# Designing a minibinder against an SgcJ/EcaC family oxidoreductase

Our target is an SgcJ/EcaC family oxidoreductase from an Actinomycetes bacterium.

Target sequence: MVSPEQVQHVVDAYVAGTNAEERAAVLALFRPDAVWHDPVGQPPHVGHEGIGAFWDQVHALAERIELVPGDVIVAGNEAAMVFKIHTVVGGTSMEMDAVEIFEIGDDGRIVTLKAYWDMSRARTRPERG

Starting binder: YKFNVKLKPGSAPTQLLQAQLKVLEDEIEEKKIEDEEFFKKVEEAEKVINKGLDSPKEMKDANKQLNKLVKEMDKLLAKQ

Backbone model:
Amino acid sequence: MVSPEQVQHVVDAYVAGTNAEERAAVLALFRPDAVWHDPVGQPPHVGHEGIGAFWDQVHALAERIELVPGDVIVAGNEAAMVFKIHTVVGGTSMEMDAVEIFEIGDDGRIVTLKAYWDMSRARTRPERG
Amino acid sequence: YKFNVKLKPGSAPTQLLQAQLKVLEDEIEEKKIEDEEFFKKVEEAEKVINKGLDSPKEMKDANKQLNKLVKEMDKLLAKQ
Repeated sequence: MVSPEQVQHVVDAYVAGTNAEERAAVLALFRPDAVWHDPVGQPPHVGHEGIGAFWDQVHALAERIELVPGDVIVAGNEAAMVFKIHTVVGGTSMEMDAVEIFEIGDDGRIVTLKAYWDMSRARTRPERG
Repeated sequence: YKFNVKLKPGSAPTQLLQAQLKVLEDEIEEKKIEDEEFFKKVEEAEKVINKGLDSPKEMKDANKQLNKLVKEMDKLLAKQ
């Protein structure tokens, strides 16, 4: 069983790696057979191949993605992160409230990641100040 | 206005694109944009998006088109 400190570290590394656009570092946090549901309710991104493809598509569409973490609650081998997603797409800023649930395996890698967000709740503004 | 595009329900990239299109639609209507050259660029953006969004390159091309529309709208509004 991974320690709470190891779980917290993975969440922190995920946030930092995403914000720094470090593809390889973020992918390395996932098991080779990990499953990323983003958003939950849509077909998941499976393994490094599927997760990498998802990363590439999102970062090609958005010129900026920033995860702004709020509370992170660790319980056992899992964590729930409440956070805001700030994106810029084609010159428009968008901000959404989101929750991600991390399940960490015995090797300290992500087994499952589930992202909860709802585009109808997104707040948008032109990227002009 | 409403973009003439066909987007499959989908993952985060598609939903982000749909949200951006909605923002532009609302802004075109709110600001009463009627410039013919602007809407020629809208049609070009629609064509690029409708070719497909299956690759990072296609996603980047769509982003570039949307950026062009935002910049052109800003120019039109600055003349007022």

Every structure and binding outcome here comes from computation, and none has been measured.

## 1. L16Y

We begin in the binder's first helix, where L16 packs against the target's L61, M94 and M119. Against the parent sequence, our best design so far, L16Y is predicted to give a poorer binder. Tyrosine keeps only L61, and the binder's Q20 stops packing on target V89. A rigid ring with a polar tip probably fits this hydrophobic patch less well than leucine.

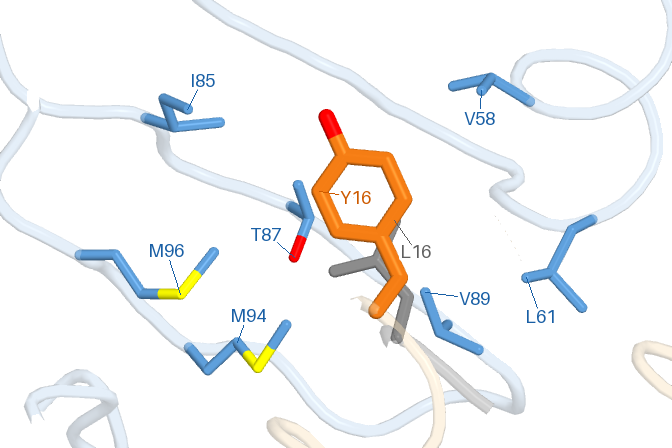
L16Y beside target L61, M94 and M119, with the old side chain gray, the new one orange and target residues blue. These views use one predicted model apiece and draw its polar contacts as dashes; some don't hold up in repeat predictions, and the text doesn't count them.

## 2. L17F/L53R/N63Y

Binder L17, in the first helix, and N63, in the third, both rest on target L61, and N63 also hydrogen-bonds to target E63. The binder's loop residue L53 grazes target Q57. What we model here is L17F/L53R/N63Y, and it appears to impair binding severely. No reliable placement of the binder emerges. Two new aromatic rings may crowd L61, but we cannot single out a mutation.

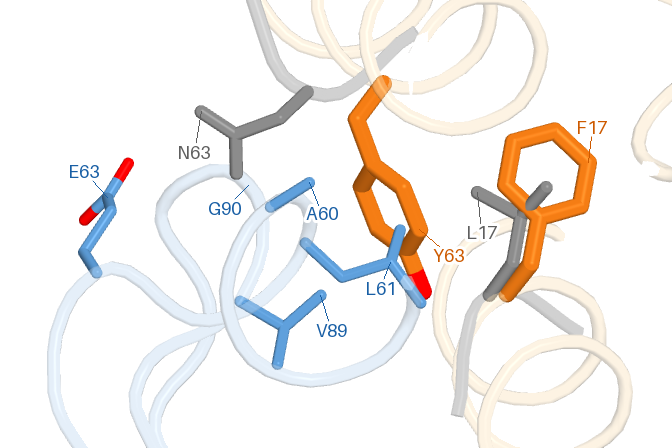
N63Y and L17F near target A60, L61 and E63.

## 3. N63M

Now binder N63 changes alone, from the asparagine that touches target L61 and E63 to methionine. With N63M, the binder is expected to bind about as tightly. Methionine stays on L61 and gives up the hydrogen bond to E63, while binder Q15 gains one to the backbone of target M119. The E63 bond therefore seems replaceable. We keep the parent sequence.

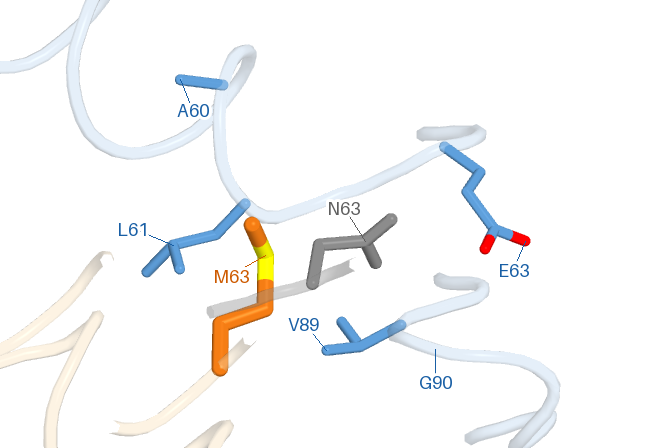
N63M near target L61, E63 and G90.

## 4. Q15S

Back in the first helix, binder Q15 lies against target W117. With Q15S, the binder's predicted hold on the target loosens. Serine still meets W117 and even hydrogen-bonds to target Q42, but the neighboring contacts rearrange. Among other shifts, binder A12 leaves W117 and binder L16 leaves target M119. The longer glutamine may help seat the helix on that surface.

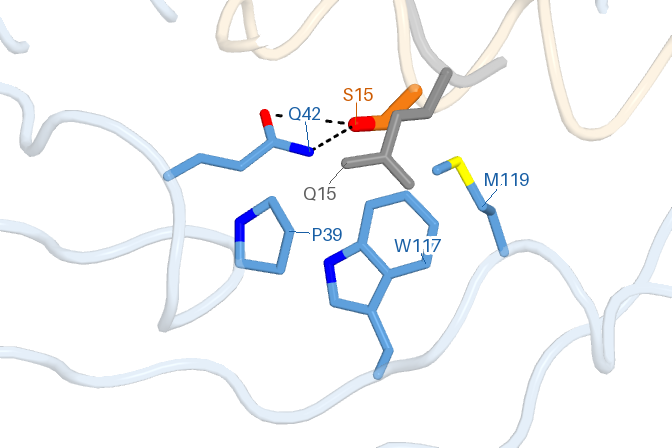
Q15S beside target Q42 and W117.

## 5. Q15E/L17D/A19L

Along the same helix, Q15, L17 and A19 touch the target's W117, L61 and M119, respectively. Against the parent sequence, Q15E/L17D/A19L is predicted to make a far poorer binder. The model cannot settle on a bound arrangement. Placing acids against nonpolar side chains could be costly, as could enlarging the alanine, but this mutant does not separate those effects.

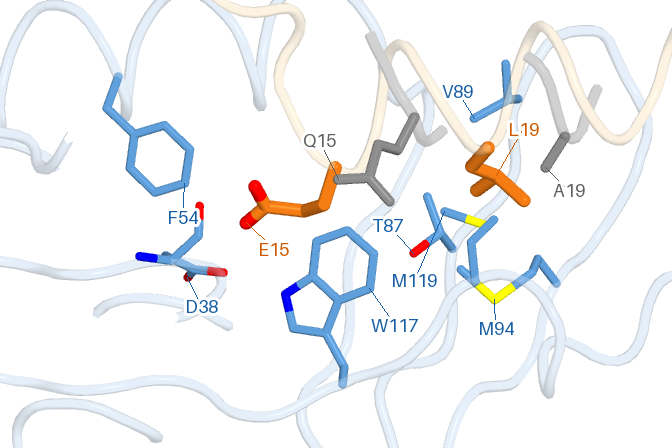
Q15E and A19L near target F54, W117 and M119.

## 6. L16M

We return to binder L16, on target L61, M94 and M119. This time we model L16M, and it appears to weaken binding. Methionine touches target V58 and L61 but neither of the target methionines, and binder Q20 loses its hydrogen bond to the backbone of target G90. In this setting, the flexible chain seems to cover the patch less well than branched leucine.

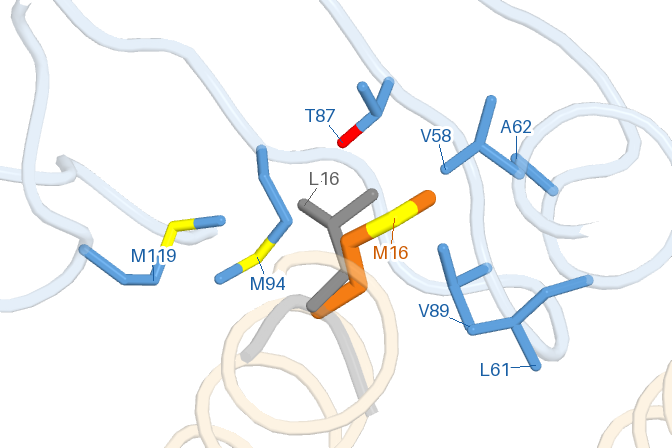
L16M among target V58, L61, M94 and M119.

## 7. N63S

Binder N63 still packs on target L61 and hydrogen-bonds to target E63. With N63S, the binder is expected to bind more tightly, and this mutant becomes the parent sequence.

Serine itself only brushes L61, so look elsewhere: binder P13 now reaches L61, binder L7 meets target S120, and binder Q15 bonds to the backbone of target M119. A few other contacts drop away. A smaller side chain may let the binder settle into a better position.

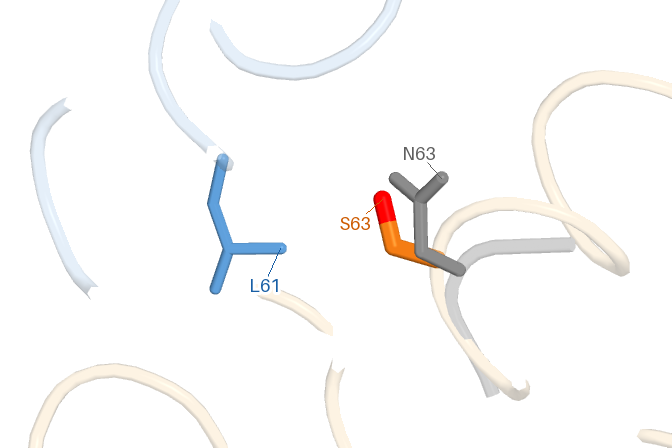
N63S beside target L61, with the old binder laid onto the new pose.

## 8. Q20K

In the current parent sequence, Q20 of the first helix packs on target V89. With Q20K, the modeled hold on the target loosens sharply. Yet lysine keeps V89, packs on target G90 and hydrogen-bonds to its backbone, so the contacts do not explain the result. One possibility is that a long, charged side chain is costly to bury here.

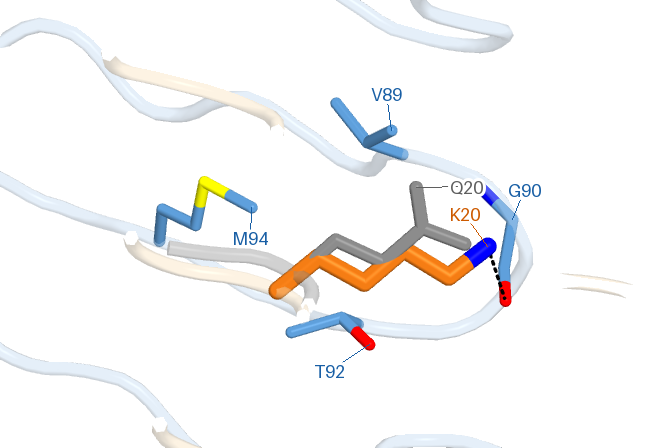
Q20K beside target V89, G90 and T92.

## 9. V23T

One helical turn along, binder V23 sits against the target's T92, T124, R125 and P126. Against the parent sequence, V23T is predicted to yield a poorer binder. Threonine keeps most of that packing and turns the T124 contact into a hydrogen bond. Since the two side chains have nearly the same shape, we can infer that this spot prefers a methyl group to a hydroxyl.

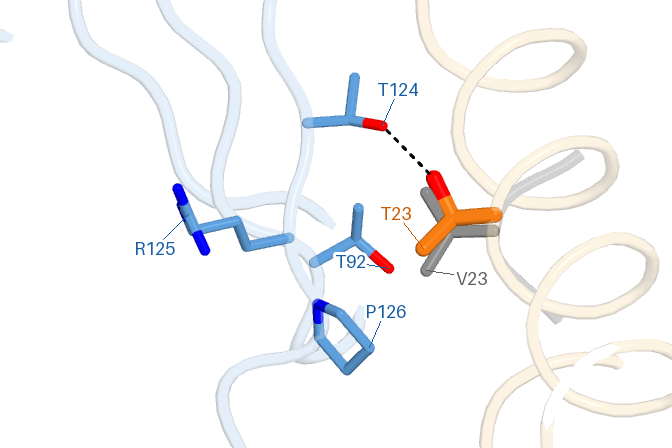
V23T against target T92, T124, R125 and P126.

## 10. M59L

In the third helix, binder M59 now makes only glancing contact with target L61. We model M59L, and it appears to enhance binding, so we carry it forward with N63S.

Leucine packs on both Q57 and L61 of the target, and binder L16 also gains packing on L61, although binder P13 loses it. Leucine's compact branched end plausibly sits more snugly against this target helix.

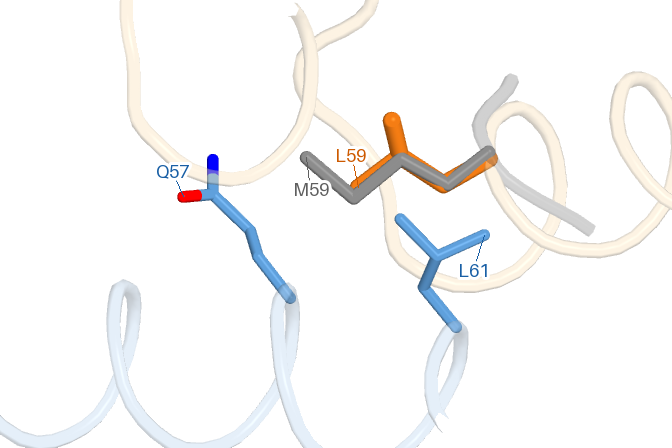
M59L beside target Q57 and L61, with the old binder laid onto the new pose.

## 11. L16M

Here is L16M again, in a parent sequence where binder L16 touches target L61, V89 and M119. With this mutation, the binder is expected to bind about as tightly. Methionine holds L61 and V89 and trades M119 for target V58. The same mutation carried a predicted cost earlier, so its effect seems to depend on how the surrounding interface sits. Leucine stays.

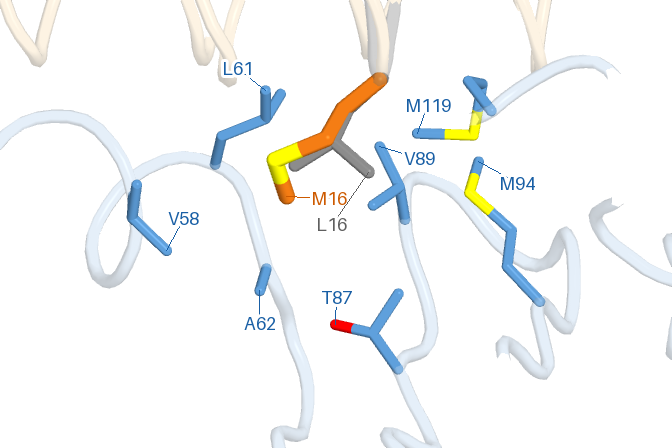
L16M among target V58, L61, V89 and M119.

## 12. Q20G/V48A/D54K

Binder Q20 packs on target V89, while V48, in the second helix, has no lasting contact with the target. The binder's loop residue D54 hydrogen-bonds through its backbone to target Q57. With Q20G/V48A/D54K, the predicted hold tightens, and all three mutations enter the parent sequence.

G20 just skims target T92 and M94, A48 remains out of contact, and K54 keeps the backbone bond. Binder V23 regains target T124, binder K60 meets target A60, and binder S63 bonds to the backbone of target L61. Removing the side chain at 20 may allow a closer approach, and lysine may suit the nearby target D56 better than aspartate does. The credit, however, belongs to the set.

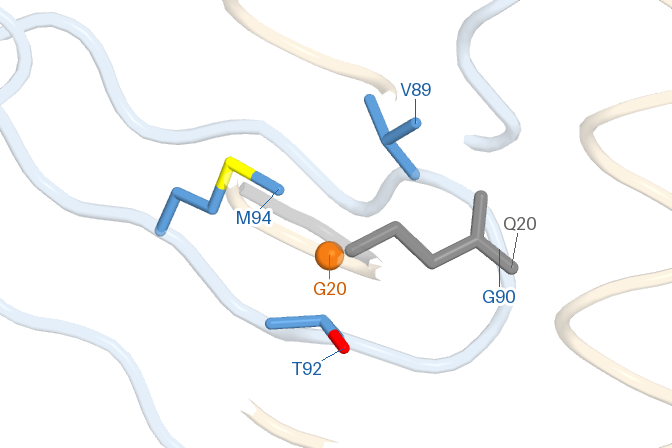
Q20G near target V89, G90, T92 and M94.

## 13. Y1R

At the binder's N-terminus, Y1 makes no persistent contact with the target. Against the parent sequence, Y1R is predicted to leave binding essentially unchanged. Arginine finds no partner either, which probably explains why the added charge matters so little. We do not keep it.

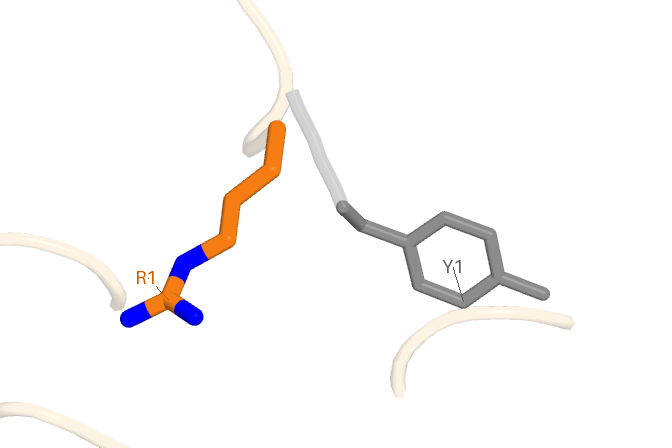
Y1R, with no target residue close enough to be drawn.

## 14. Y1R/A62M/L77I

Like Y1, the binder's A62 and L77, both in the third helix, lack stable contacts with the target. We model Y1R/A62M/L77I, and it appears to leave binding much as it was. R1 and M62 stay off the target, and I77 only grazes target R128. These positions seem too peripheral to matter much, and the parent sequence stands.

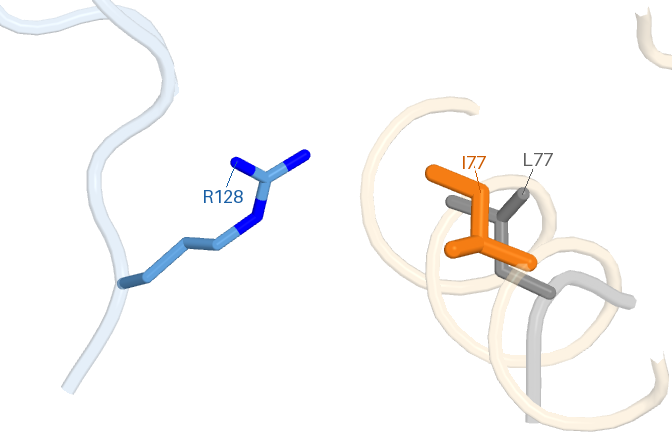
L77I near target R128.

## 15. S11G/K54Y/L59V

In the binder's loops, S11 lightly touches target Q42 and K54 makes its backbone bond to target Q57. Binder L59 packs on target Q57 and L61. With S11G/K54Y/L59V, the binder is expected to bind far less tightly.

All three positions keep their partners, so the contacts say little about why. Glycine may loosen the loop, the lysine's charge may be missed, or valine, shorter and less suited to a helix, may pack less well. We cannot tell these apart.

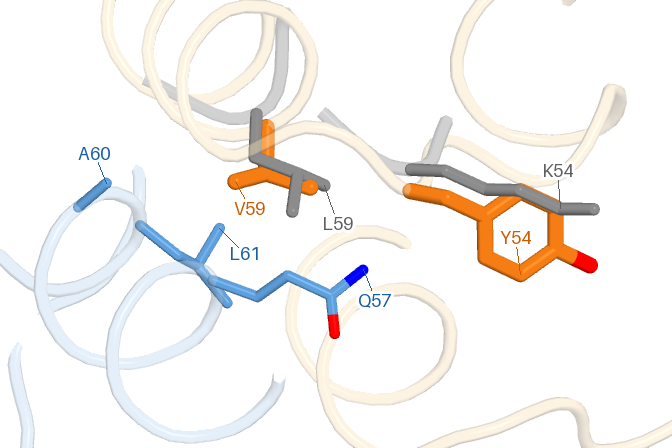
L59V and K54Y near target Q57, A60 and L61.

## 16. S63L

By now, binder S63 packs on target L61 and hydrogen-bonds to the backbone of both L61 and G90. With S63L, the modeled hold on the target loosens greatly.

Leucine keeps the packing but has no hydroxyl to make those bonds. Binder P13 and K54 also lose target Q57, and binder P56 loses target D56. Branched bulk probably pushes this end of the interface apart. Methionine was tolerated earlier, but it is more flexible and was replacing asparagine in a different parent sequence.

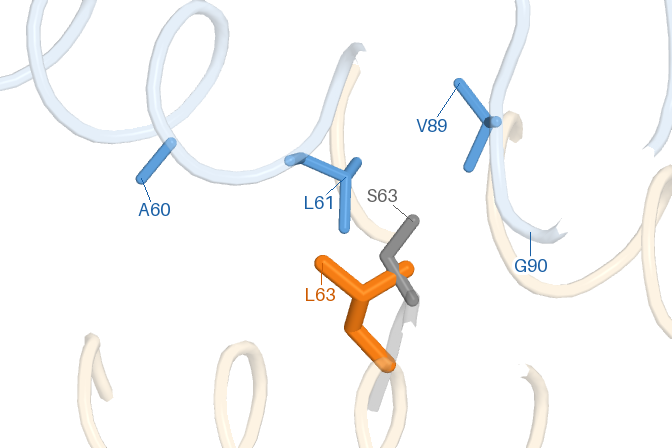
S63L near target A60, L61, V89 and G90.

## 17. E27D

Binder E27, in the first helix, forms a salt bridge with target R128. Against the parent sequence, E27D is predicted to give an about equally good binder. The shorter aspartate loses the bridge and only brushes target P126. This bridge apparently adds little, perhaps because it is exposed to water and binder D74 can also pair with R128. We keep glutamate.

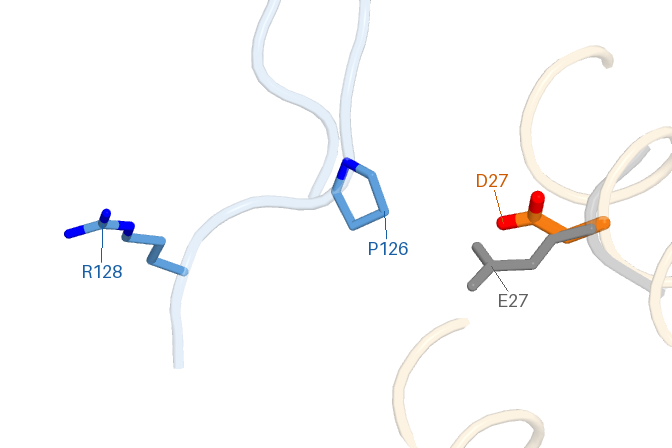
E27D near target P126 and R128.

## What this target wants from a binder

The best design carries Q20G/V48A/D54K/M59L/N63S. It is predicted to bind far better than the starting binder, and its interface is modeled with confidence.

Final binder: YKFNVKLKPGSAPTQLLQAGLKVLEDEIEEKKIEDEEFFKKVEEAEKAINKGLKSPKELKDASKQLNKLVKEMDKLLAKQ

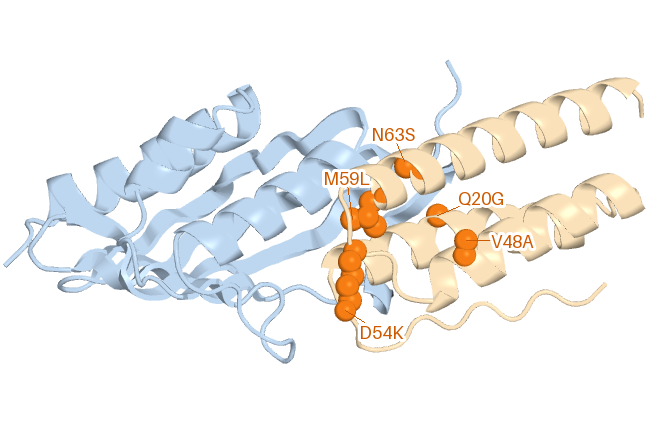
The final complex, with the target pale blue, the binder pale orange and side chains that differ from the start as orange spheres.

The predictions favor nonpolar packing around target L61, supplied by binder L16, L17 and L59. Leucine is the safest choice at 16, where methionine at best matches it, and it outperforms methionine at 59. Along the first helix, binder A12 and Q15 cover target W117, and binder A19 meets target M94 and M119. Position 23 favors nonpolar valine against target T92, T124 and P126.

Where the binder approaches the target's L61 and G90, the predictions favor small residues. Serine at 63 is supported on its own and ends up bonding to the target's backbone, whereas glycine at 20 is supported only together with A48 and K54. At the edge, binder E27 and D74 pair with target R128, though the bridge from 27 looks dispensable.

The predictions argue against tyrosine at 16, serine at 15, lysine at 20, threonine at 23 and leucine at 63. Several of those add a hydrogen bond and still fare worse, so on this modeled surface, a close fit appears to count for more than an extra polar contact.